The starting design is a nanobody (VHH) modelled against rodent KHDC1-like protein, with all three CDR loops and part of its framework touching the target.

Target sequence: MGAWWTWPENFDAPLVFYLTEEQEKVIFGQGDAFLPCIEKHSHTLIQLEPWFTATSHTQVTVVGPPKAKQWLRNMVQYLGHQDARCQAQGLEMLQHVRSQPLTKEDLAFSFIACPDTVLLLS

Starting nanobody: QVQLVESGGGLVQAGGSLRLSCAASGRTSNILLVGWFRQAPGKERDIVAAITGRTGIPYYADSVKGRFTISRDNAKNTVYLQMNSLKPEDTAVYYCNAYELGGNRVTVSESWGQGTQVTVSS

Here is the predicted structure of the unmutated complex.
């Protein structure tokens, strides 16, 4: 994943999703203090913008290799999951990417179904 | 759309220093990444360094690590390349490049400056 930004195809198809103010603080910290380390460690470029709705949401746009974008999408999905085991997995992923770069092995890891296994589709 | 203008090139003796500037104008809030590339006669354009638009994370090609420093001044919308310990093999036209996220968040566009000549004499 070193010089991923030298490959034009990695700028295709940005991933866009939306966070509440609370979710933004969980993921990026107070004042988005963890944005630089998450951006650097996930091998992506991350743009945060106010999303003007009835509530204070943030529009998140992620540019980077497909596997890096998917990894981040999975982390966010786990963090927001109703099942506590899935939430714990999401928190572990978050702590990992805050502290150290994702490796090729991290990015190759397939999504593991949540422990309750009731989610058999998708 | 962003426009880029390079400056600061010139003739310098080996071991000397130069500071290149890339001034950005237009809608600069959507810049994801600003990069410096160089092209010597008869060679392909090579990456030199890059810096992320919001977080200021620098990246360097191995050939310039420890000798070149990329930085930015957000108030002036300008990215700098400080080139120290210059060698004859650093002789090239240096180009500034920016990747910009489109307003629709579906596309990323690329802008190039016109280039500035750097010549390092032995």
């Amino acid at each position: 994943m070193g010089a991923w930004w030298t490959w034009p195809e990695n700028f295709d198809a940005p991933l866009v999703f939306y966070l509440t103010e609370e979710q933004e603080k969980v993921i990026f910290g107070q004042g988005d203090a963890f944005l630089p380390c998450i951006e650097k460690h996930s091998h992506t470029l991350i743009q945060l913008e106010p999303w003007f709705t009835a509530t204070s949401h943030t529009q998140v746009t992620v540019v980077g290799p497909p596997k890096a974008k998917q990894w981040l999408r999975n982390m966010v999905q786990y963090l927001g999951h109703q099942d506590a085991r899935c939430q714990a997995q999401g928190l572990e992923m978050l702590q990992h990417v805050r502290s150290q770069p994702l490796t090729k092995e991290d990015l190759a890891f397939s999504f593991i179904a949540c422990p309750d296994t009731v989610l058999l589709l998708s | 759309q962003v426009q880029l203008v390079e400056s600061g090139g010139g003739l310098v003796q080996a071991g000397g220093s130069l500071r290149l500037s890339c001034a950005a104008s237009g809608r600069t809030s959507n810049i994801l990444l600003v990069g410096w590339f160089r092209q010597a006669p008869g060679k392909e354009r090579d990456i030199v360094a890059a810096i992320t638009g919001r977080t200021g994370i620098p990246y360097y090609a191995d050939s310039v690590k420890g000798r070149f420093t990329i930085s930015r001044d957000n108030a002036k919308n300008t990215v700098y390349l400080q080139m120290n310990s210059l060698k004859p093999e650093d002789t090239a036209v240096y180009y500034c490049n920016a990747y910009e996220l489109g307003g629709n968040r579906v596309t990323v566009s690329e802008s190039w400056g016109q280039g500035t000549q750097v010549t390092v004499s032995s």

Numbering runs sequentially along each chain, not by an antibody scheme. CDR1 lies against the target's strands, CDR2 meets the helix carrying target Glu39, and CDR3 stretches from target Phe11 to Glu49. All structures are computed, and any gain, loss or preservation of binding is calculated rather than measured. Swaps are always in the nanobody.

## Round 1

Problem: Leu32 in CDR1 rests against target Val63. What does Leu32Val do?

Solution: It is expected to reduce affinity. No reliable pose emerges; the shorter valine may fail to reach the strand.

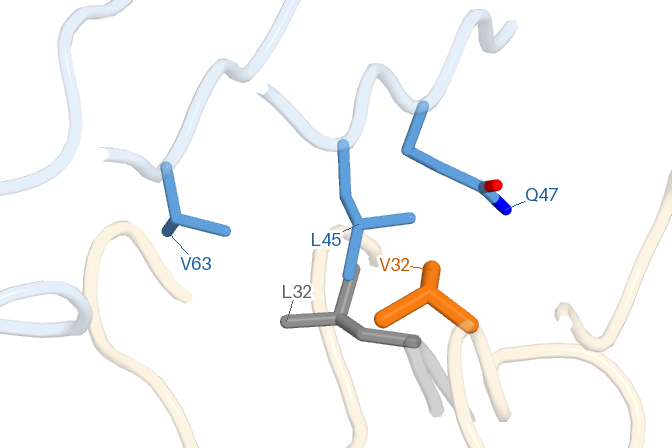
Leu32Val near target Leu45, Gln47 and Val63, with the old side chain gray, the new one orange and target residues blue. Each close-up shows one of several predicted models, with close polar atoms joined by dashes; the discussion ignores those that don't recur across predictions.

## Round 2

Problem: Ile57 in CDR2 touches target Pro36 and Lys40. How does Ile57Trp fare?

Solution: Predicted affinity stays about the same, so isoleucine remains. Tryptophan keeps only Lys40, its broad ring perhaps offsetting the loss of Pro36.

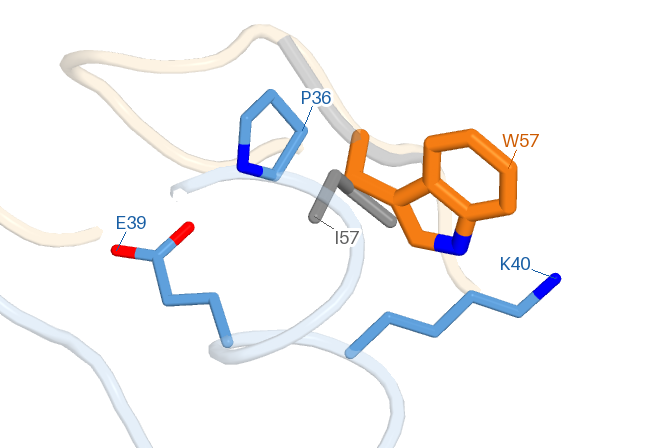
Ile57Trp beside target Pro36, Glu39 and Lys40.

## Round 3

Problem: Ile57 meets target Pro36 and Lys40, while CDR3's Tyr99 and Val108 lie on target Phe11. What follows from Ile57Val, Tyr99Lys and Val108Glu together?

Solution: The trio is expected to reduce affinity sharply, leaving the pose uncertain. Charges probably suit the nonpolar Phe11 poorly, though no swap is isolated.

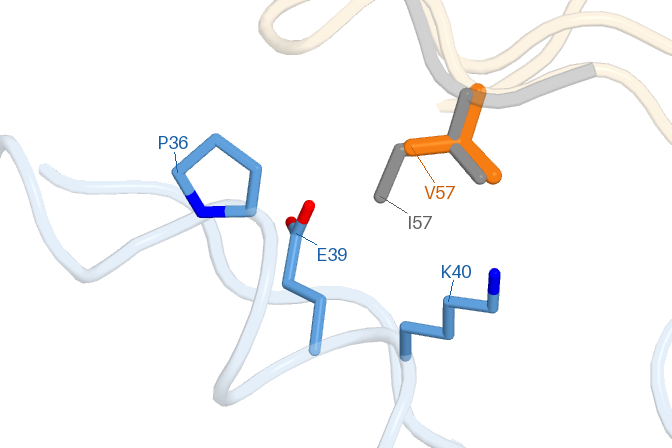
Ile57Val beside target Pro36, Glu39 and Lys40.

## Round 4

Problem: CDR2's Ala50 and Thr52 touch target Trp5 and Leu45, respectively; CDR3's Leu101 touches target Pro14, Gln47 and Thr61. What about Ala50Val, Thr52Asn and Leu101Glu?

Solution: A large reduction in affinity is predicted, with no dependable pose. Crowding at Trp5, altered fit at Leu45 or a partly buried charge could each contribute.

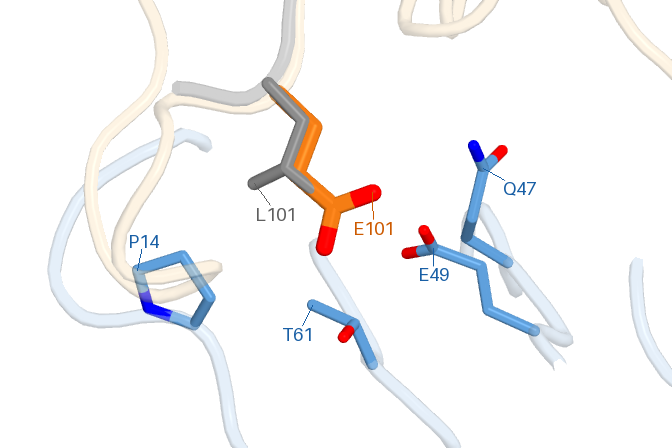
Leu101Glu, overlaid on the earlier pose, with target Pro14, Gln47, Glu49 and Thr61.

## Round 5

Problem: Thr52 leans on target Leu45; Val34 (CDR1) and Glu110 (CDR3) have no lasting target contact. How do Val34Met, Thr52Ser and Glu110Gly fare?

Solution: They are expected to enhance affinity, and all three enter the working design. Ser52 hydrogen-bonds to target Glu39, while Met34 and Gly110 stay out of steady contact. That bond is a plausible cause, but this round cannot divide the credit.

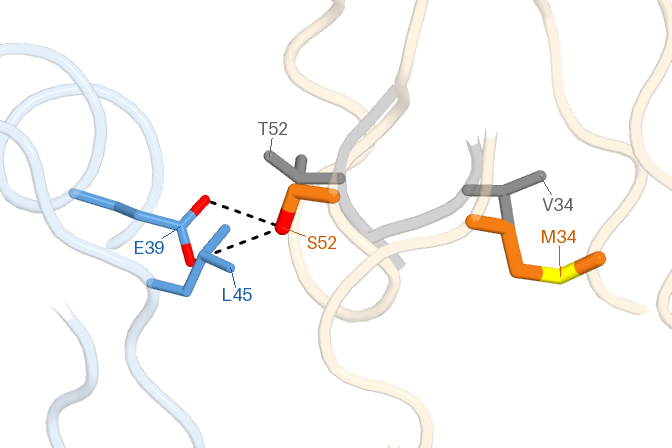
Thr52Ser and Val34Met, with target Glu39 and Leu45.

## Round 6

Problem: Ser52 hydrogen-bonds to target Glu39. What happens with Ser52Lys?

Solution: Predicted affinity falls steeply, and no trustworthy pose is found. Lysine complements glutamate in charge but is probably too long for this space.

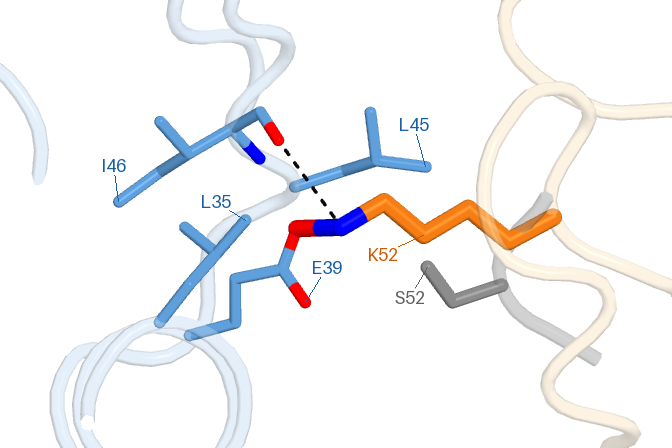
Ser52Lys among target Leu35, Glu39, Leu45 and Ile46.

## Round 7

Problem: Arg105 in CDR3 forms a salt bridge with target Glu49. What is the effect of Arg105Thr?

Solution: This swap is expected to reduce affinity greatly. Threonine only grazes target Pro14 and Gln59, apparently lacking the reach and charge to replace arginine.

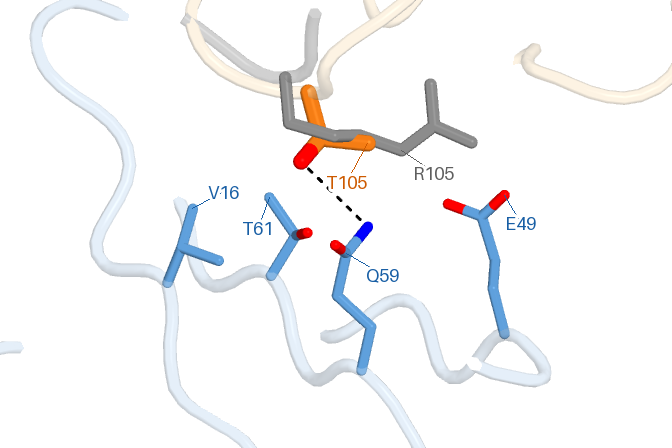
Arg105Thr with target Val16, Glu49, Gln59 and Thr61.

## Round 8

Problem: Val108 sits against target Phe11. How does Val108Leu compare?

Solution: Enhanced affinity is predicted, and Leu108 joins the working design, although it makes no steady target contact. Elsewhere, Val106 takes up target Phe11, Asn104 meets target Val16, and Leu32 meets target Gln47. The benefit seems to come from CDR3 resettling. Arg105 loses its salt bridge, so that bond is dispensable in this arrangement.

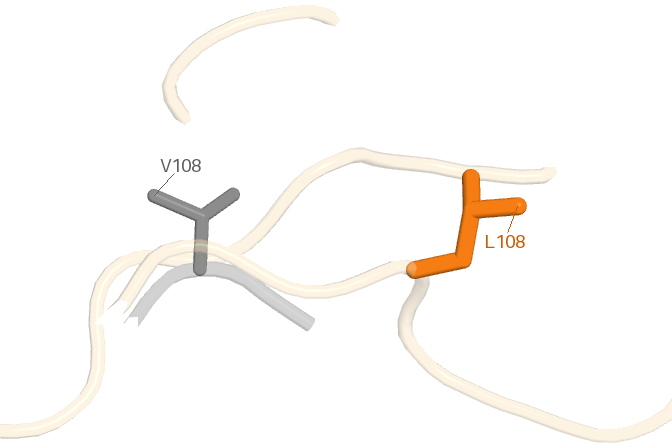
Val108Leu, with the old binder overlaid on the new pose and no target residue near enough to draw.

## Round 9

Problem: Ser52 still bonds to target Glu39. What does Ser52Ile do?

Solution: It is expected to reduce affinity severely, and the pose becomes unreliable. Isoleucine has no hydroxyl for Glu39, and its branched bulk may crowd the site.

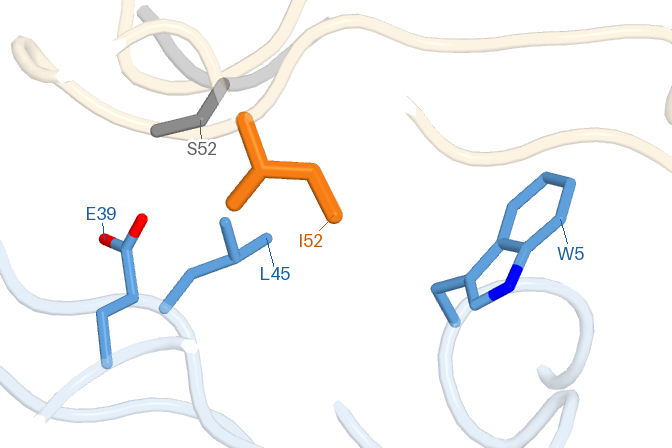
Ser52Ile, overlaid on the earlier pose, with target Trp5, Glu39 and Leu45.

## Round 10

Problem: Ser52Thr restores the starting residue in place of target Glu39's serine partner. What results?

Solution: Predicted affinity drops a long way. Threonine returns to target Leu45 and misses Glu39, perhaps because its methyl group turns the hydroxyl away. This supports a role for serine in the gain of round 5.

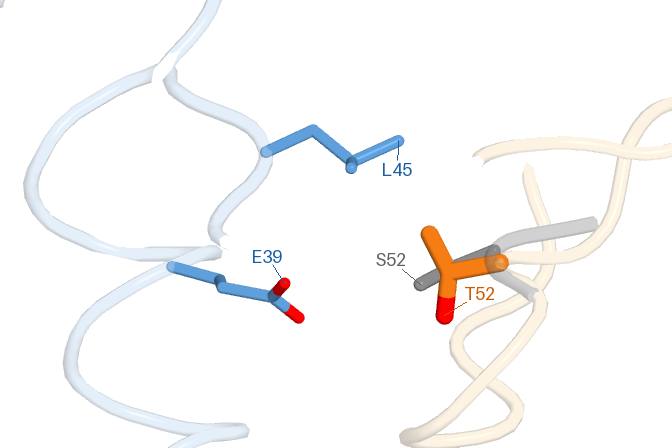
Ser52Thr with target Glu39 and Leu45.

## Round 11

Problem: Ile31 (CDR1) brushes target Gln47, and Gly103 (CDR3) brushes target Gln59. Thr55 (CDR2) touches target Leu35 and Pro36 and hydrogen-bonds to Glu39. What of Ile31Leu, Thr55Leu and Gly103Leu?

Solution: Together they are expected to reduce affinity substantially. Leu55 retains only Leu35, and the other new leucines make no steady contact. Leu32 gains target Leu45, but Ser52, Arg54 and Ile57 lose target Glu39, Leu35 and Pro36, respectively. CDR2 seems to loosen from the helix, making Thr55Leu a suspect, though an unproven one.

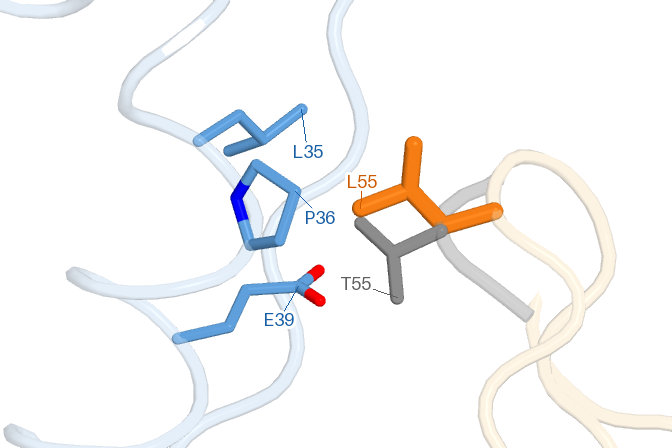
Thr55Leu beside target Leu35, Pro36 and Glu39.

## Round 12

Problem: Ser29 in CDR1 makes a backbone hydrogen bond to target Gln47. How does Ser29Asn fare?

Solution: Affinity is expected to hold roughly steady, and serine stays. The bond survives, presumably because it depends little on the side chain.

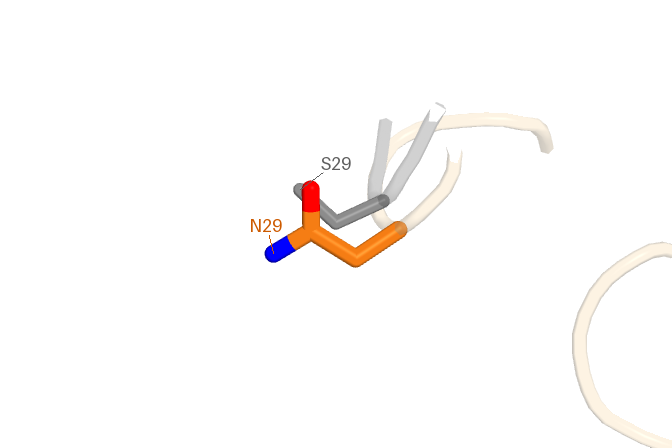
Ser29Asn, with no target residue near enough to draw.

## Round 13

Problem: Ala50 nestles against target Trp5. What comes of Ala50Ser?

Solution: A steep reduction in affinity is predicted, without a credible pose. A hydroxyl pressed against the ring may pay for shedding water without finding a partner.

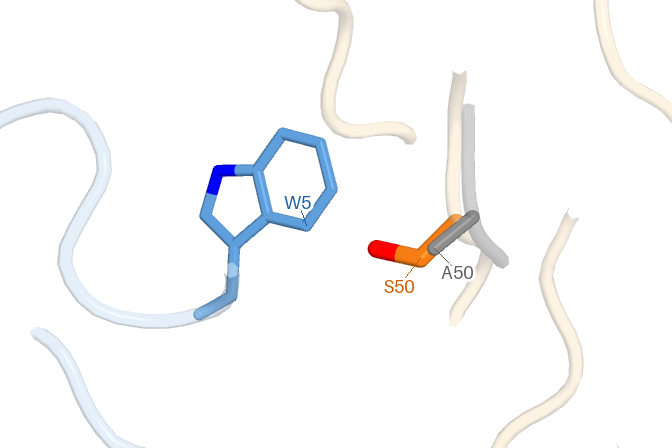
Ala50Ser, overlaid on the earlier pose, with target Trp5.

## Round 14

Problem: Gly102 in CDR3 has no stable target contact. What does Gly102Ser do?

Solution: The swap is expected to enhance affinity and passes into the working design. Serine makes no steady contact either, so contacts do not explain the gain; it might stiffen the loop.

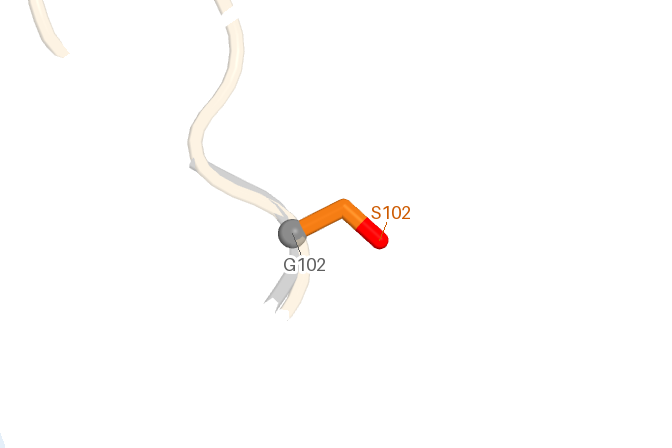
Gly102Ser, with no target residue near enough to draw.

## Round 15

Problem: Arg54 in CDR2 forms a salt bridge with target Asp32, lies against target Leu35 and Leu48, and hydrogen-bonds to the Leu48 backbone. How does Arg54Trp compare?

Solution: Affinity is predicted to fall sharply. Tryptophan keeps both leucines but neither polar bond, and Leu101 loses target Gln47. Nonpolar contact alone seems insufficient here.

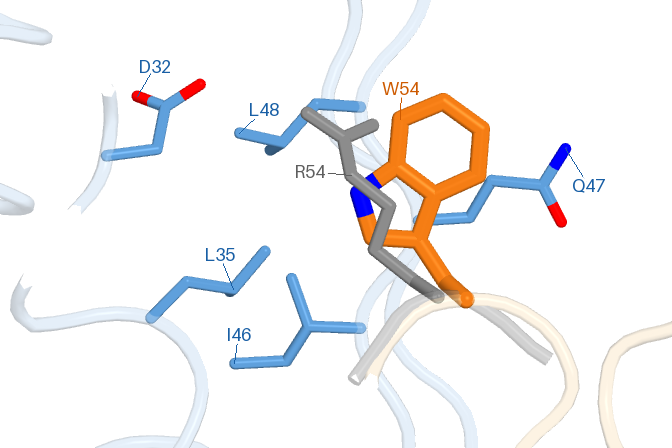
Arg54Trp among target Asp32, Leu35, Ile46, Gln47 and Leu48.

## Round 16

Problem: Ile31 lightly touches target Gln47. What does Ile31Leu do alone?

Solution: Little change in affinity is expected, so isoleucine is retained. Leucine makes the same glancing contact, suggesting that the other swaps drove the loss in round 11.

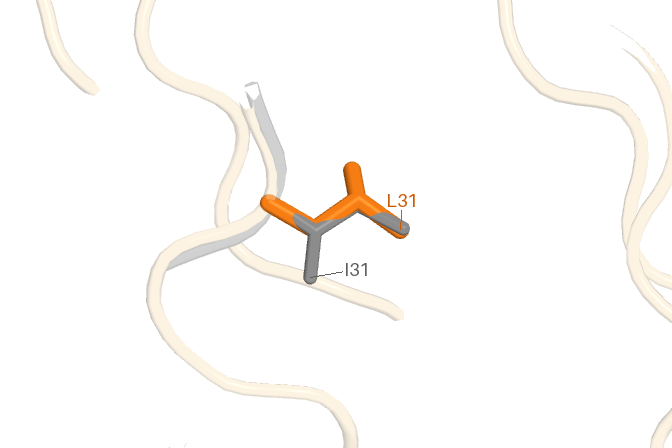
Ile31Leu, with no target residue near enough to draw.

## Round 17

Problem: Ser29 bonds through backbone to target Gln47, Tyr59 (CDR2) covers target Trp5 and Leu45, and Leu101 touches target Gln47 and Thr61. What follows from Ser29His, Tyr59Ile and Leu101Ile?

Solution: They are expected to reduce affinity heavily, and no convincing pose remains. Losing the tyrosine ring beside Trp5 may matter, but the effects cannot be separated.

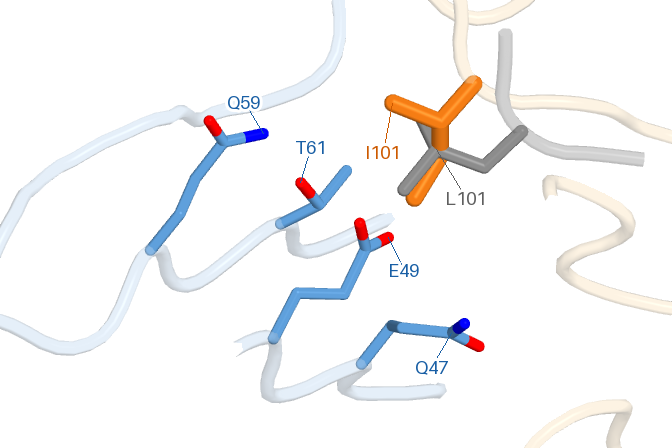
Leu101Ile with target Gln47, Glu49, Gln59 and Thr61.

## What the predictions favor

The best design is that of round 14, carrying Val34Met, Thr52Ser, Gly102Ser, Val108Leu and Glu110Gly. Its modelled interface is confident, and its predicted affinity is far above that of the start.

Final nanobody: QVQLVESGGGLVQAGGSLRLSCAASGRTSNILLMGWFRQAPGKERDIVAAISGRTGIPYYADSVKGRFTISRDNAKNTVYLQMNSLKPEDTAVYYCNAYELSGNRVTLSGSWGQGTQVTVSS

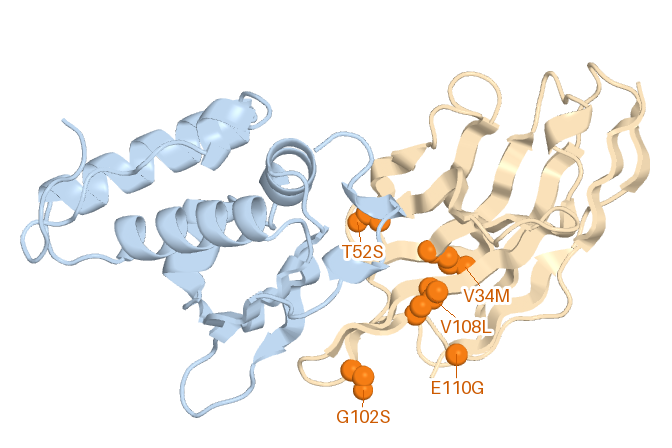
The final complex, with the target pale blue, the nanobody pale orange and side chains that differ from the start as orange spheres.

Around target Asp32 and Glu39, the predictions favor closely fitted polar groups in CDR2: arginine at 54, serine at 52 and threonine at 55. Position 52 appears to need a very small hydrogen-bond donor, so avoid lysine, isoleucine and even threonine. Tryptophan is a poor substitute at 54 but is tolerated at 57.

Over target Trp5, Phe11 and Leu45, the favored design offers nonpolar and aromatic surfaces: Leu32, Leu33, Ile47, Ala50, Tyr59, Tyr99 and Val106. Avoid shortening Leu32 to valine or giving Ala50 a hydroxyl. Charges near Phe11 look risky, though they were tried only in combination.

Along the target's strands, Ser29, Leu101 and Asn104 complete the interface, and positions 29 and 31 accept conservative swaps. Arginine is preferred to threonine at 105, at least while it reaches target Glu49. Away from direct contact, the predictions favor Ser102 and Leu108, probably for how they shape CDR3.